Student: The target is a DUF1857-domain-containing protein from Lecanoromycetidae: MVVLYQSQTYPINPPNASPVLTLAEFWEVMQVKCRKPELFVAPISACEVLEETDKFMKRTVTFREGMGPPGGKVVEDMDIRAPWKVDFRNLDTGAFINNTISQGKDETDLYLTFYFEWPYPKIEEGSEEAKKTSDQLWEQARKTVQHTIDVAREMKGKGELKH

The starting binder is a nanobody, numbered sequentially along its chain: QVQLVESGGGLVQVGGSLRLSCVVSGSVSGLRLIGWYRQAPGKRREMVADIYADGETFYAGSVKGRFTISRDNAKKTSYLQMNNVKPEDTGVYYCRLLQIDEYWGQGTQVTVSS

This is the structural model for those sequences.
Amino acid sequence: MVVLYQSQTYPINPPNASPVLTLAEFWEVMQVKCRKPELFVAPISACEVLEETDKFMKRTVTFREGMGPPGGKVVEDMDIRAPWKVDFRNLDTGAFINNTISQGKDETDLYLTFYFEWPYPKIEEGSEEAKKTSDQLWEQARKTVQHTIDVAREMKGKGELKH
Amino acid sequence: QVQLVESGGGLVQVGGSLRLSCVVSGSVSGLRLIGWYRQAPGKRREMVADIYADGETFYAGSVKGRFTISRDNAKKTSYLQMNNVKPEDTGVYYCRLLQIDEYWGQGTQVTVSS
Repeated sequence: MVVLYQSQTYPINPPNASPVLTLAEFWEVMQVKCRKPELFVAPISACEVLEETDKFMKRTVTFREGMGPPGGKVVEDMDIRAPWKVDFRNLDTGAFINNTISQGKDETDLYLTFYFEWPYPKIEEGSEEAKKTSDQLWEQARKTVQHTIDVAREMKGKGELKH
Repeated sequence: QVQLVESGGGLVQVGGSLRLSCVVSGSVSGLRLIGWYRQAPGKRREMVADIYADGETFYAGSVKGRFTISRDNAKKTSYLQMNNVKPEDTGVYYCRLLQIDEYWGQGTQVTVSS
């Protein structure tokens, strides 16, 4: 039984970023990701929002054949705190994910952090399997944060955002 | 203002081939996710194939190895090459474009006859 953790941060507007993303624009992209994760996560084929308020969403995510958990669907409870963070909870597995926008020294000095807690009830702590799994999850975390920012910049550059 | 027009549907014999086209027109800058879906009478619309802007593709298991999705970004067009068709491939085929908003074509009928 092990829980594997990752916490990965990247600047939303690194030096020479073009176009520059505002907090409102990036938050808009995060809202799109909440409703249409298949635009950001290729293994996902569909998403259905089951319940929604201004601070909560429950959704079903459908995975492409052969790419998800058994049954091919995941239900997530999400806590939304606009424009700063979204928490995702899989109540069946206990997995927890946080996506947080933070601000540095000025309004466009913005950072995106993804934080993960992955329970693996059949993996032993300190095992070779645990180490290999952790390394893979860290690589995926780095890629996922970078990709989310890349998609957001592309959406703005192509005039797809409402802000 | 964004419109999707499918073409290339029709009657095809079992084991035959057919190529569908979907042309995207209107005010859209780049095409992020293009898909082909199909609906047989009395059934739900089901995914057949998806293709992302970078060319990555995904297929329903029932068509994998027989159908090929492709796209021509310059022409804003997607193609579905249907080979070795089976009676269960009969249905109305819809093109889907997923940007921030979702767009659908009107569909094109494919009928597989023995």

Where do they meet?

Tutor: The target's site combines helical residues, including V32, E38, L39, E154, M155 and K158, with strand residue S45 and loop residues such as K36, A42, R64, M67 and E160. All structures and binding effects here are computed estimates that experiments would have to confirm. Each round changes the parent, the best binder so far.

Student: The binder's F58, in CDR2, rests against the target's A42, R64 and M67. How would F58D change engagement?

Tutor: It weakens predicted engagement, and no reliable pose emerges. A short, charged aspartate probably cannot replace a ring covering these largely nonpolar surfaces. The parent stays.

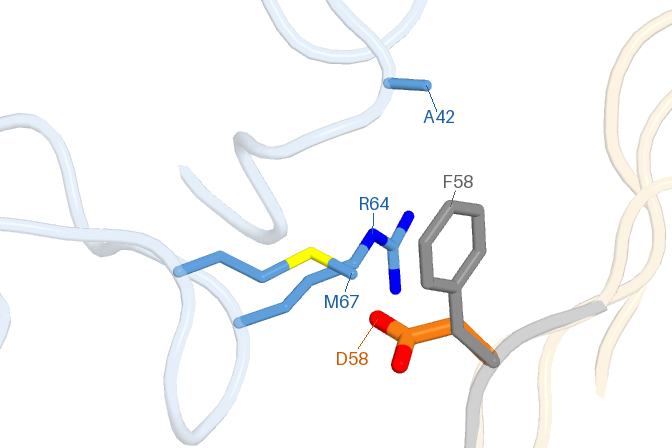
F58D, overlaid on the parent's pose near target A42, R64 and M67, with the old side chain gray, the new orange and target residues blue. These views use one predicted model apiece and draw its polar contacts as dashes; a bond that most other predictions lack is treated as absent in the text.

Student: A53 in CDR2 has no stable contact. I100 in CDR3 touches target V32, M155 and E160, and its backbone hydrogen-bonds to K36. What does A53E+I100V do to the complex's strength?

Tutor: It is predicted to strengthen it, so this becomes the parent. E53 forms a salt bridge with target K158, despite lying near the like-charged E154. V100 keeps the backbone bond, and the binder's R96 gains one to the backbone of target S45. The bridge may explain the gain, but neither change is tested alone.

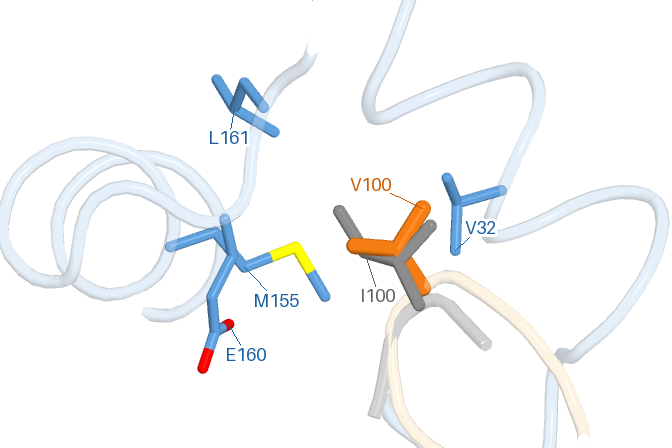
I100V beside target V32, M155 and E160.

Student: S29 in CDR1 contacts target K158 and hydrogen-bonds to E160. In CDR3, L98 lies against target K36, E38 and L39, while Q99 and D101 only graze the site. Is S29P+L98R+Q99N+D101N a poorer binder than the parent?

Tutor: No, it is predicted to be better, and it takes over. P29 rests on target E160, R98 hydrogen-bonds to the S45 backbone, and both asparagines make backbone bonds to K36. These may outweigh R98's closeness to the positive target R64 and the loss of binder R96's salt bridge with E38. The credit belongs to the group.

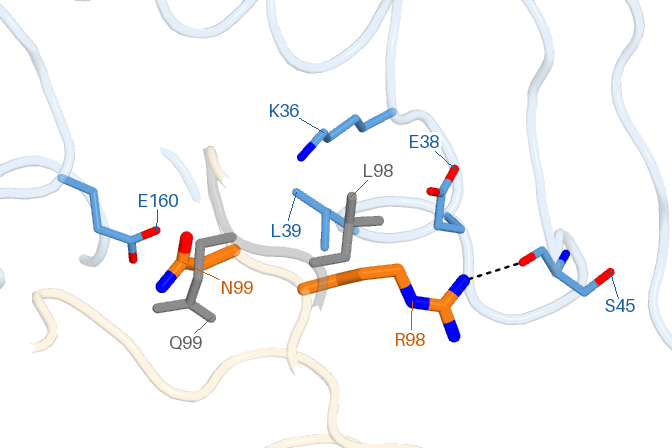
L98R and Q99N near target K36, E38, L39 and S45.

Student: G30 in CDR1 just brushes target K158 and E160. Is G30S affinity-enhancing, affinity-reducing or neutral?

Tutor: Affinity-enhancing in the model, and we carry it forward. S30 nestles against target E160 and hydrogen-bonds to it, although V100 loses its backbone bond to K36. A small hydroxyl seems well placed to meet that carboxylate.

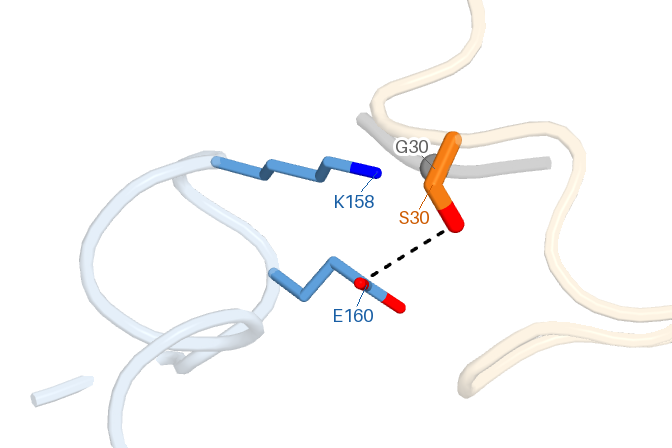
G30S beside target K158 and E160.

Student: P29 sits on target E160, and E53 pairs with K158. Should P29I+E53I be avoided?

Tutor: Yes, predicted binding drops sharply, with no dependable pose. Isoleucine offers neither proline's backbone restraint nor glutamate's charge, and either loss could be responsible. We keep the parent.

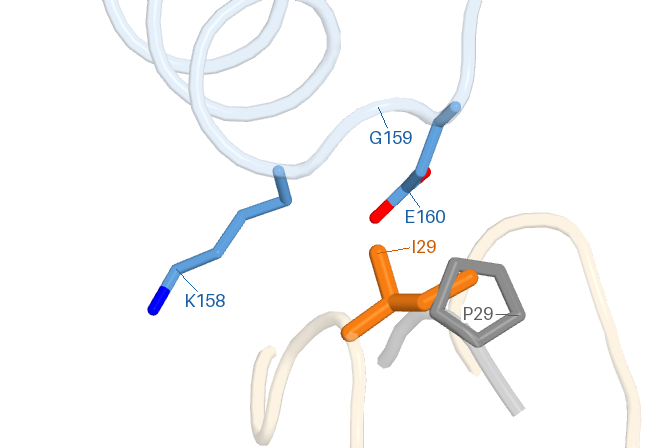
P29I near target K158, G159 and E160.

Student: Y52 in CDR2 touches target A42 and hydrogen-bonds to R64 and the E38 backbone. How would Y52A affect engagement?

Tutor: Modelled engagement weakens, so the change is dropped. A52 makes no lasting contact, and V100 loses a backbone bond to target E160. Tyrosine apparently supplies both the reach and the polar tip this spot needs.

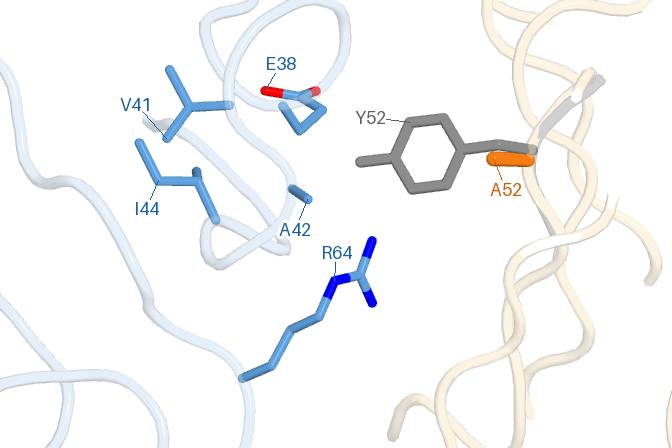
Y52A near target E38, A42 and R64.

Student: Y52 and F58 both contact target A42 and R64 in the parent. What does Y52K+F58R do to the complex?

Tutor: It weakens it greatly in the prediction, leaving no credible pose. Both rings are gone, and the new positive charges could repel target R64. The parent stands.

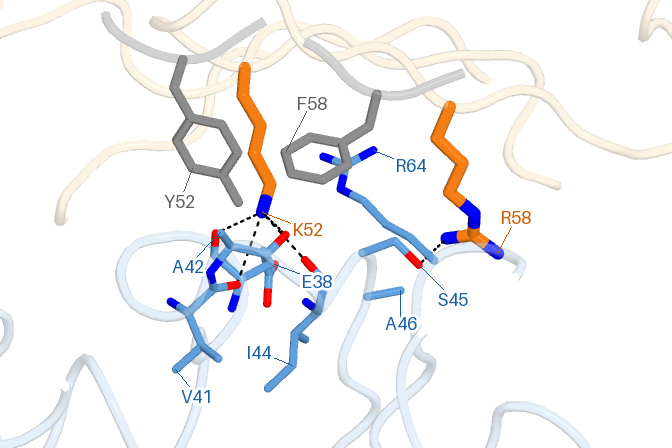
Y52K and F58R around target E38, A42 and R64.

Student: R96 in CDR3 now has no stable target contact. Is R96H a poorer binder?

Tutor: No, it is predicted to be about equivalent, and the parent keeps R96. H96 makes no stable contact either, which probably explains the tolerance, though N101 loses its backbone bond to target K36.

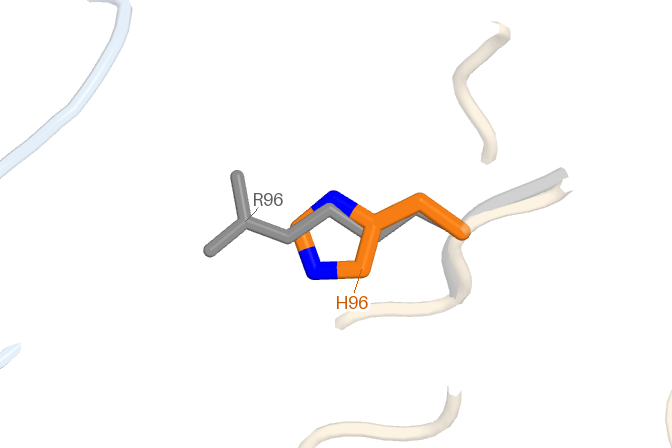
R96H, with no target residue close enough to show.

Student: P29 meets target E160, Y52 spans E38, A42 and R64, N99 bonds to K36, and V100 touches V32, M155 and E160. How would you categorise P29K+Y52Q+N99L+V100D?

Tutor: Strongly affinity-reducing by prediction, with no trustworthy pose, so it is set aside. Aspartate beside nonpolar V32 and M155 and acidic E160 is a plausible cause, as is losing the tyrosine, but the changes cannot be separated.

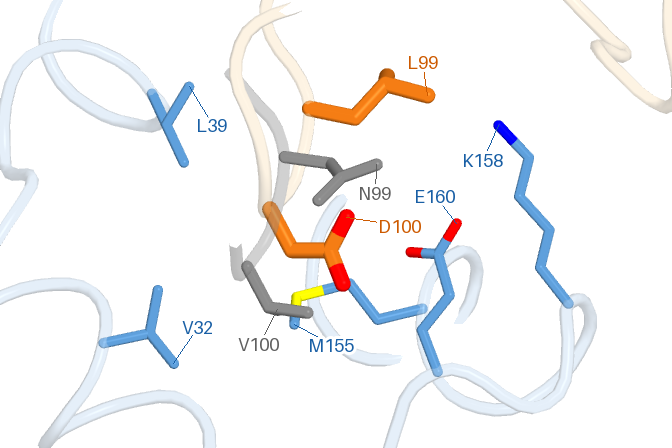
V100D and N99L near target V32, L39, M155 and E160.

Student: S30 hydrogen-bonds to target E160. Should S30K be avoided?

Tutor: Yes, computed binding falls steeply and the pose becomes uncertain, so serine stays. Lysine might seem a natural partner for glutamate, but it may be too long here, and it brings positive charge toward target K158.

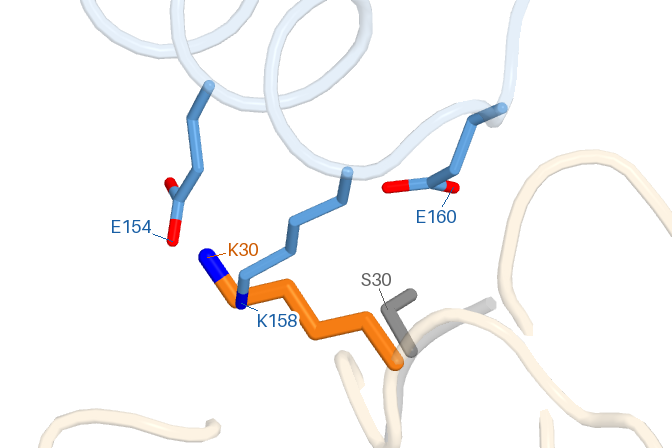
S30K, overlaid on the parent's pose near target E154, K158 and E160.

Student: Y52 bonds to target E38 and R64, and F58 covers A42, R64 and M67. How would Y52D+F58Q alter engagement?

Tutor: Predicted engagement is far weaker, without a convincing pose, and the parent remains. Acidic and neutral polar replacements fail as the basic ones did, suggesting that the rings' shape and packing matter more than charge.

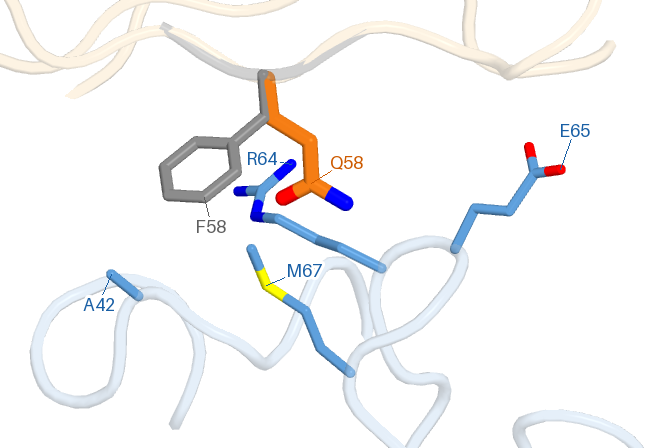
F58Q, overlaid on the parent's pose near target A42, R64 and M67.

Student: R98 now forms a salt bridge with target E38 besides bonding to S45. P29 touches E160, and N99 and N101 bond to K36. What does reverting them, P29S+R98L+N99Q+N101D, do to the complex?

Tutor: It is expected to weaken it greatly, so we keep the parent. L98 returns to target K36, E38 and L39, but the other restored residues make only glancing contact. The binder's S30 switches its hydrogen bond from E160 to K158, and R96 regains E38. That apparently cannot replace the lost polar network.

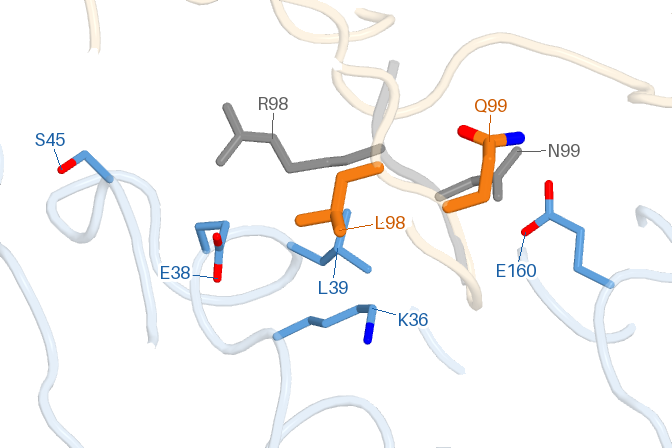
R98L and N99Q near target K36, E38, L39 and S45.

Student: F58 still lies against target A42, R64 and M67. Is F58V a poorer binder?

Tutor: Yes, far poorer in the model, with no settled pose, so F58 stays. Valine is hydrophobic but short and branched. Taken with F58D, this suggests the patch needs a broad side chain, and that being nonpolar is not enough.

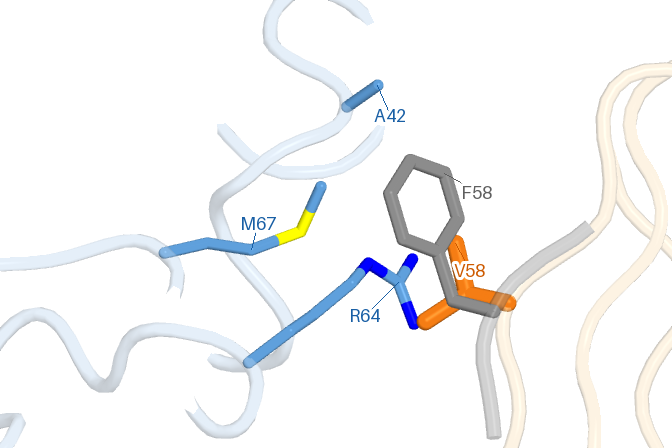
F58V beside target A42, R64 and M67.

Student: D54 in CDR2 makes no lasting contact. Which category fits D54K?

Tutor: It is predicted to be affinity-enhancing, and becomes the parent. K54 forms a salt bridge with target E154, and the binder's E53 no longer sits close to that acid. E53 and K54 now complement target K158 and E154, which likely explains the gain.

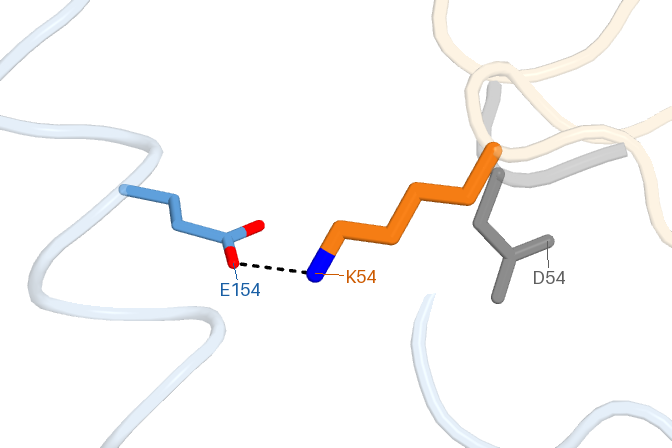
D54K beside target E154.

Student: L33 in CDR1 leans on target L39, while R98 holds E38 and S45. Should L33V+R98V be avoided?

Tutor: Yes, modelled binding drops, and the parent is retained. V33 scarcely reaches target L39. V98 touches K36 and L39 but cannot make arginine's polar bonds. Although R96 picks up E38, both Y52 and F58 lose A42, so the shorter side chains may unsettle the wider fit.

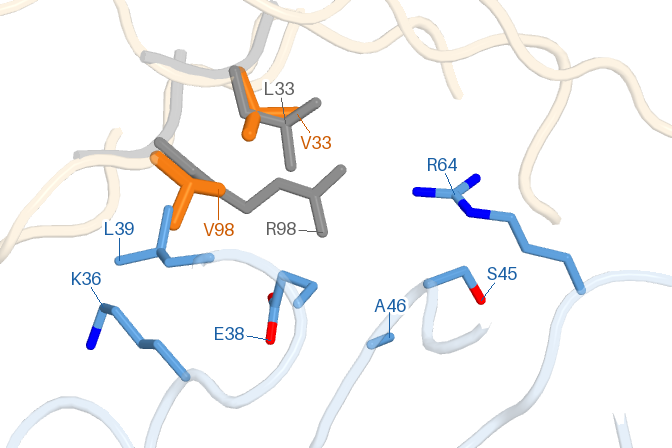
R98V and L33V near target K36, E38, L39 and S45.

Student: K54 pairs with target E154, and R98 with E38. E56 only skims A42, and N101 now only skims K36. How would K54D+E56L+R98L+N101G change engagement?

Tutor: It weakens predicted engagement, so none of these is kept. D54 loses target E154, L98 trades polar bonds for packing on K36, E38 and L39, and L56 and G101 remain marginal. R96 again takes up E38. Reversing the helpful D54K probably accounts for some of the loss.

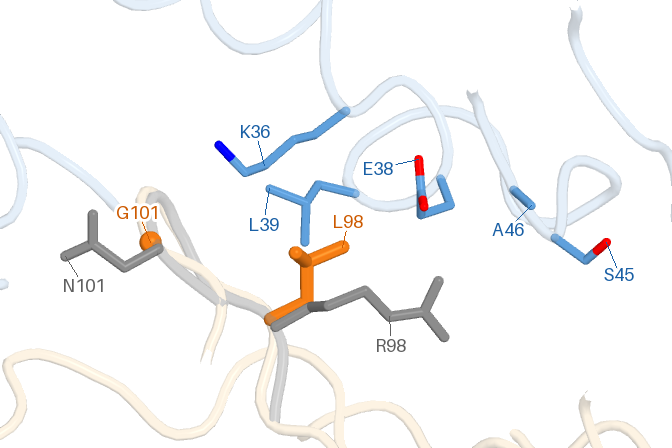
R98L and N101G near target K36, E38, L39 and S45.

Student: V100 sits against target V32, M155 and E160. What does V100W do to the complex's strength?

Tutor: It weakens it greatly in the prediction, so valine stays. W100 keeps those neighbours, adds target L39 and F40, and hydrogen-bonds to E160, while the binder's R32 loses M155. The contacts alone don't explain such a drop, though the bulky ring may strain the fit.

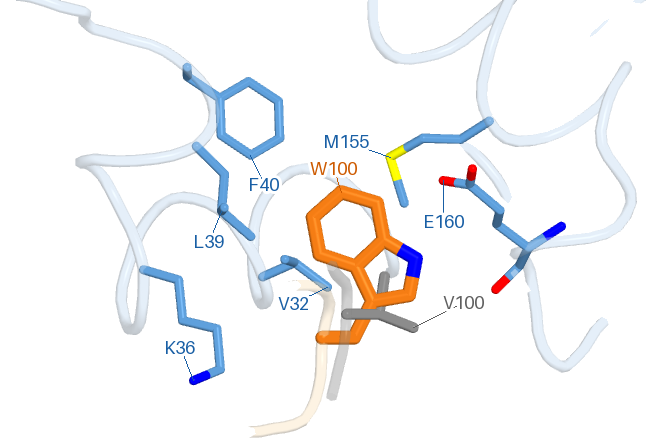
W100 from the V100W change among target V32, L39, F40, M155 and E160.

Student: S30 bonds to target E160, L33 touches L39, Y52 bonds to E38 and R64, and R98 to E38 and S45. Is S30D+L33N+Y52F+R98L a poorer binder?

Tutor: Yes, it is predicted to be much poorer, with no reliable pose. D30 could repel target E160, N33 is less suited to nonpolar L39, and F52 and L98 lack their predecessors' hydrogen-bonding groups. No single change can be blamed.

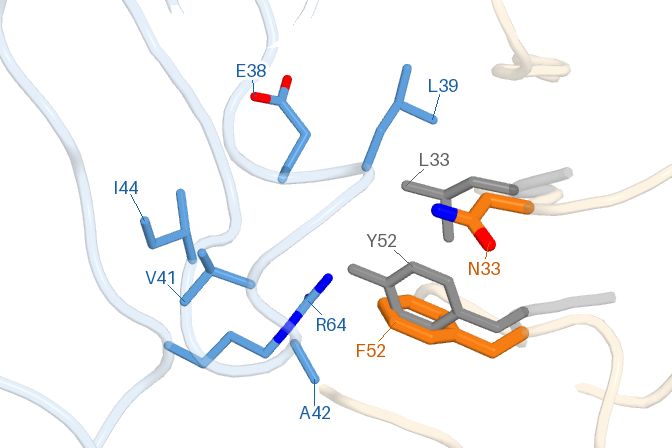
Y52F and L33N near target E38, L39, A42 and R64.

Student: Which design comes out best?

Tutor: The parent established by D54K, carrying S29P+G30S+A53E+D54K+L98R+Q99N+I100V+D101N. It has a confidently modelled interface and is predicted to bind far better than the start. Its sequence is: QVQLVESGGGLVQVGGSLRLSCVVSGSVPSLRLIGWYRQAPGKRREMVADIYEKGETFYAGSVKGRFTISRDNAKKTSYLQMNNVKPEDTGVYYCRLRNVNEYWGQGTQVTVSS

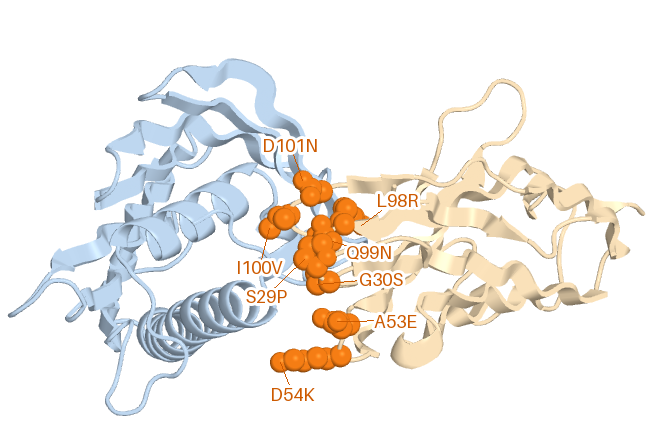
The final complex, with the target pale blue, the binder pale orange and side chains that differ from the start as orange spheres.

Student: So what does this target want from a binder?

Tutor: The predictions favor aromatic rings at binder positions 52 and 58, with tyrosine bonding to target E38 and R64 and phenylalanine covering A42, R64 and M67. They favor a small serine at 30 against E160, and lysine at 54 opposite E154.

With less direct support, since these change only in groups, they favor proline at 29, leucine at 33 against target L39, glutamate at 53 opposite K158, and arginine at 98 reaching E38 and S45. Binder R32 and D50 are never varied, but form salt bridges with target E154 and E160, and with R64, respectively.

Position 100 seems to suit a modest aliphatic side chain against target V32 and M155, while 96 tolerates histidine. The predictions argue against shrinking either ring or replacing it with a charged residue, putting lysine at 30, or adding tryptophan's bulk at 100.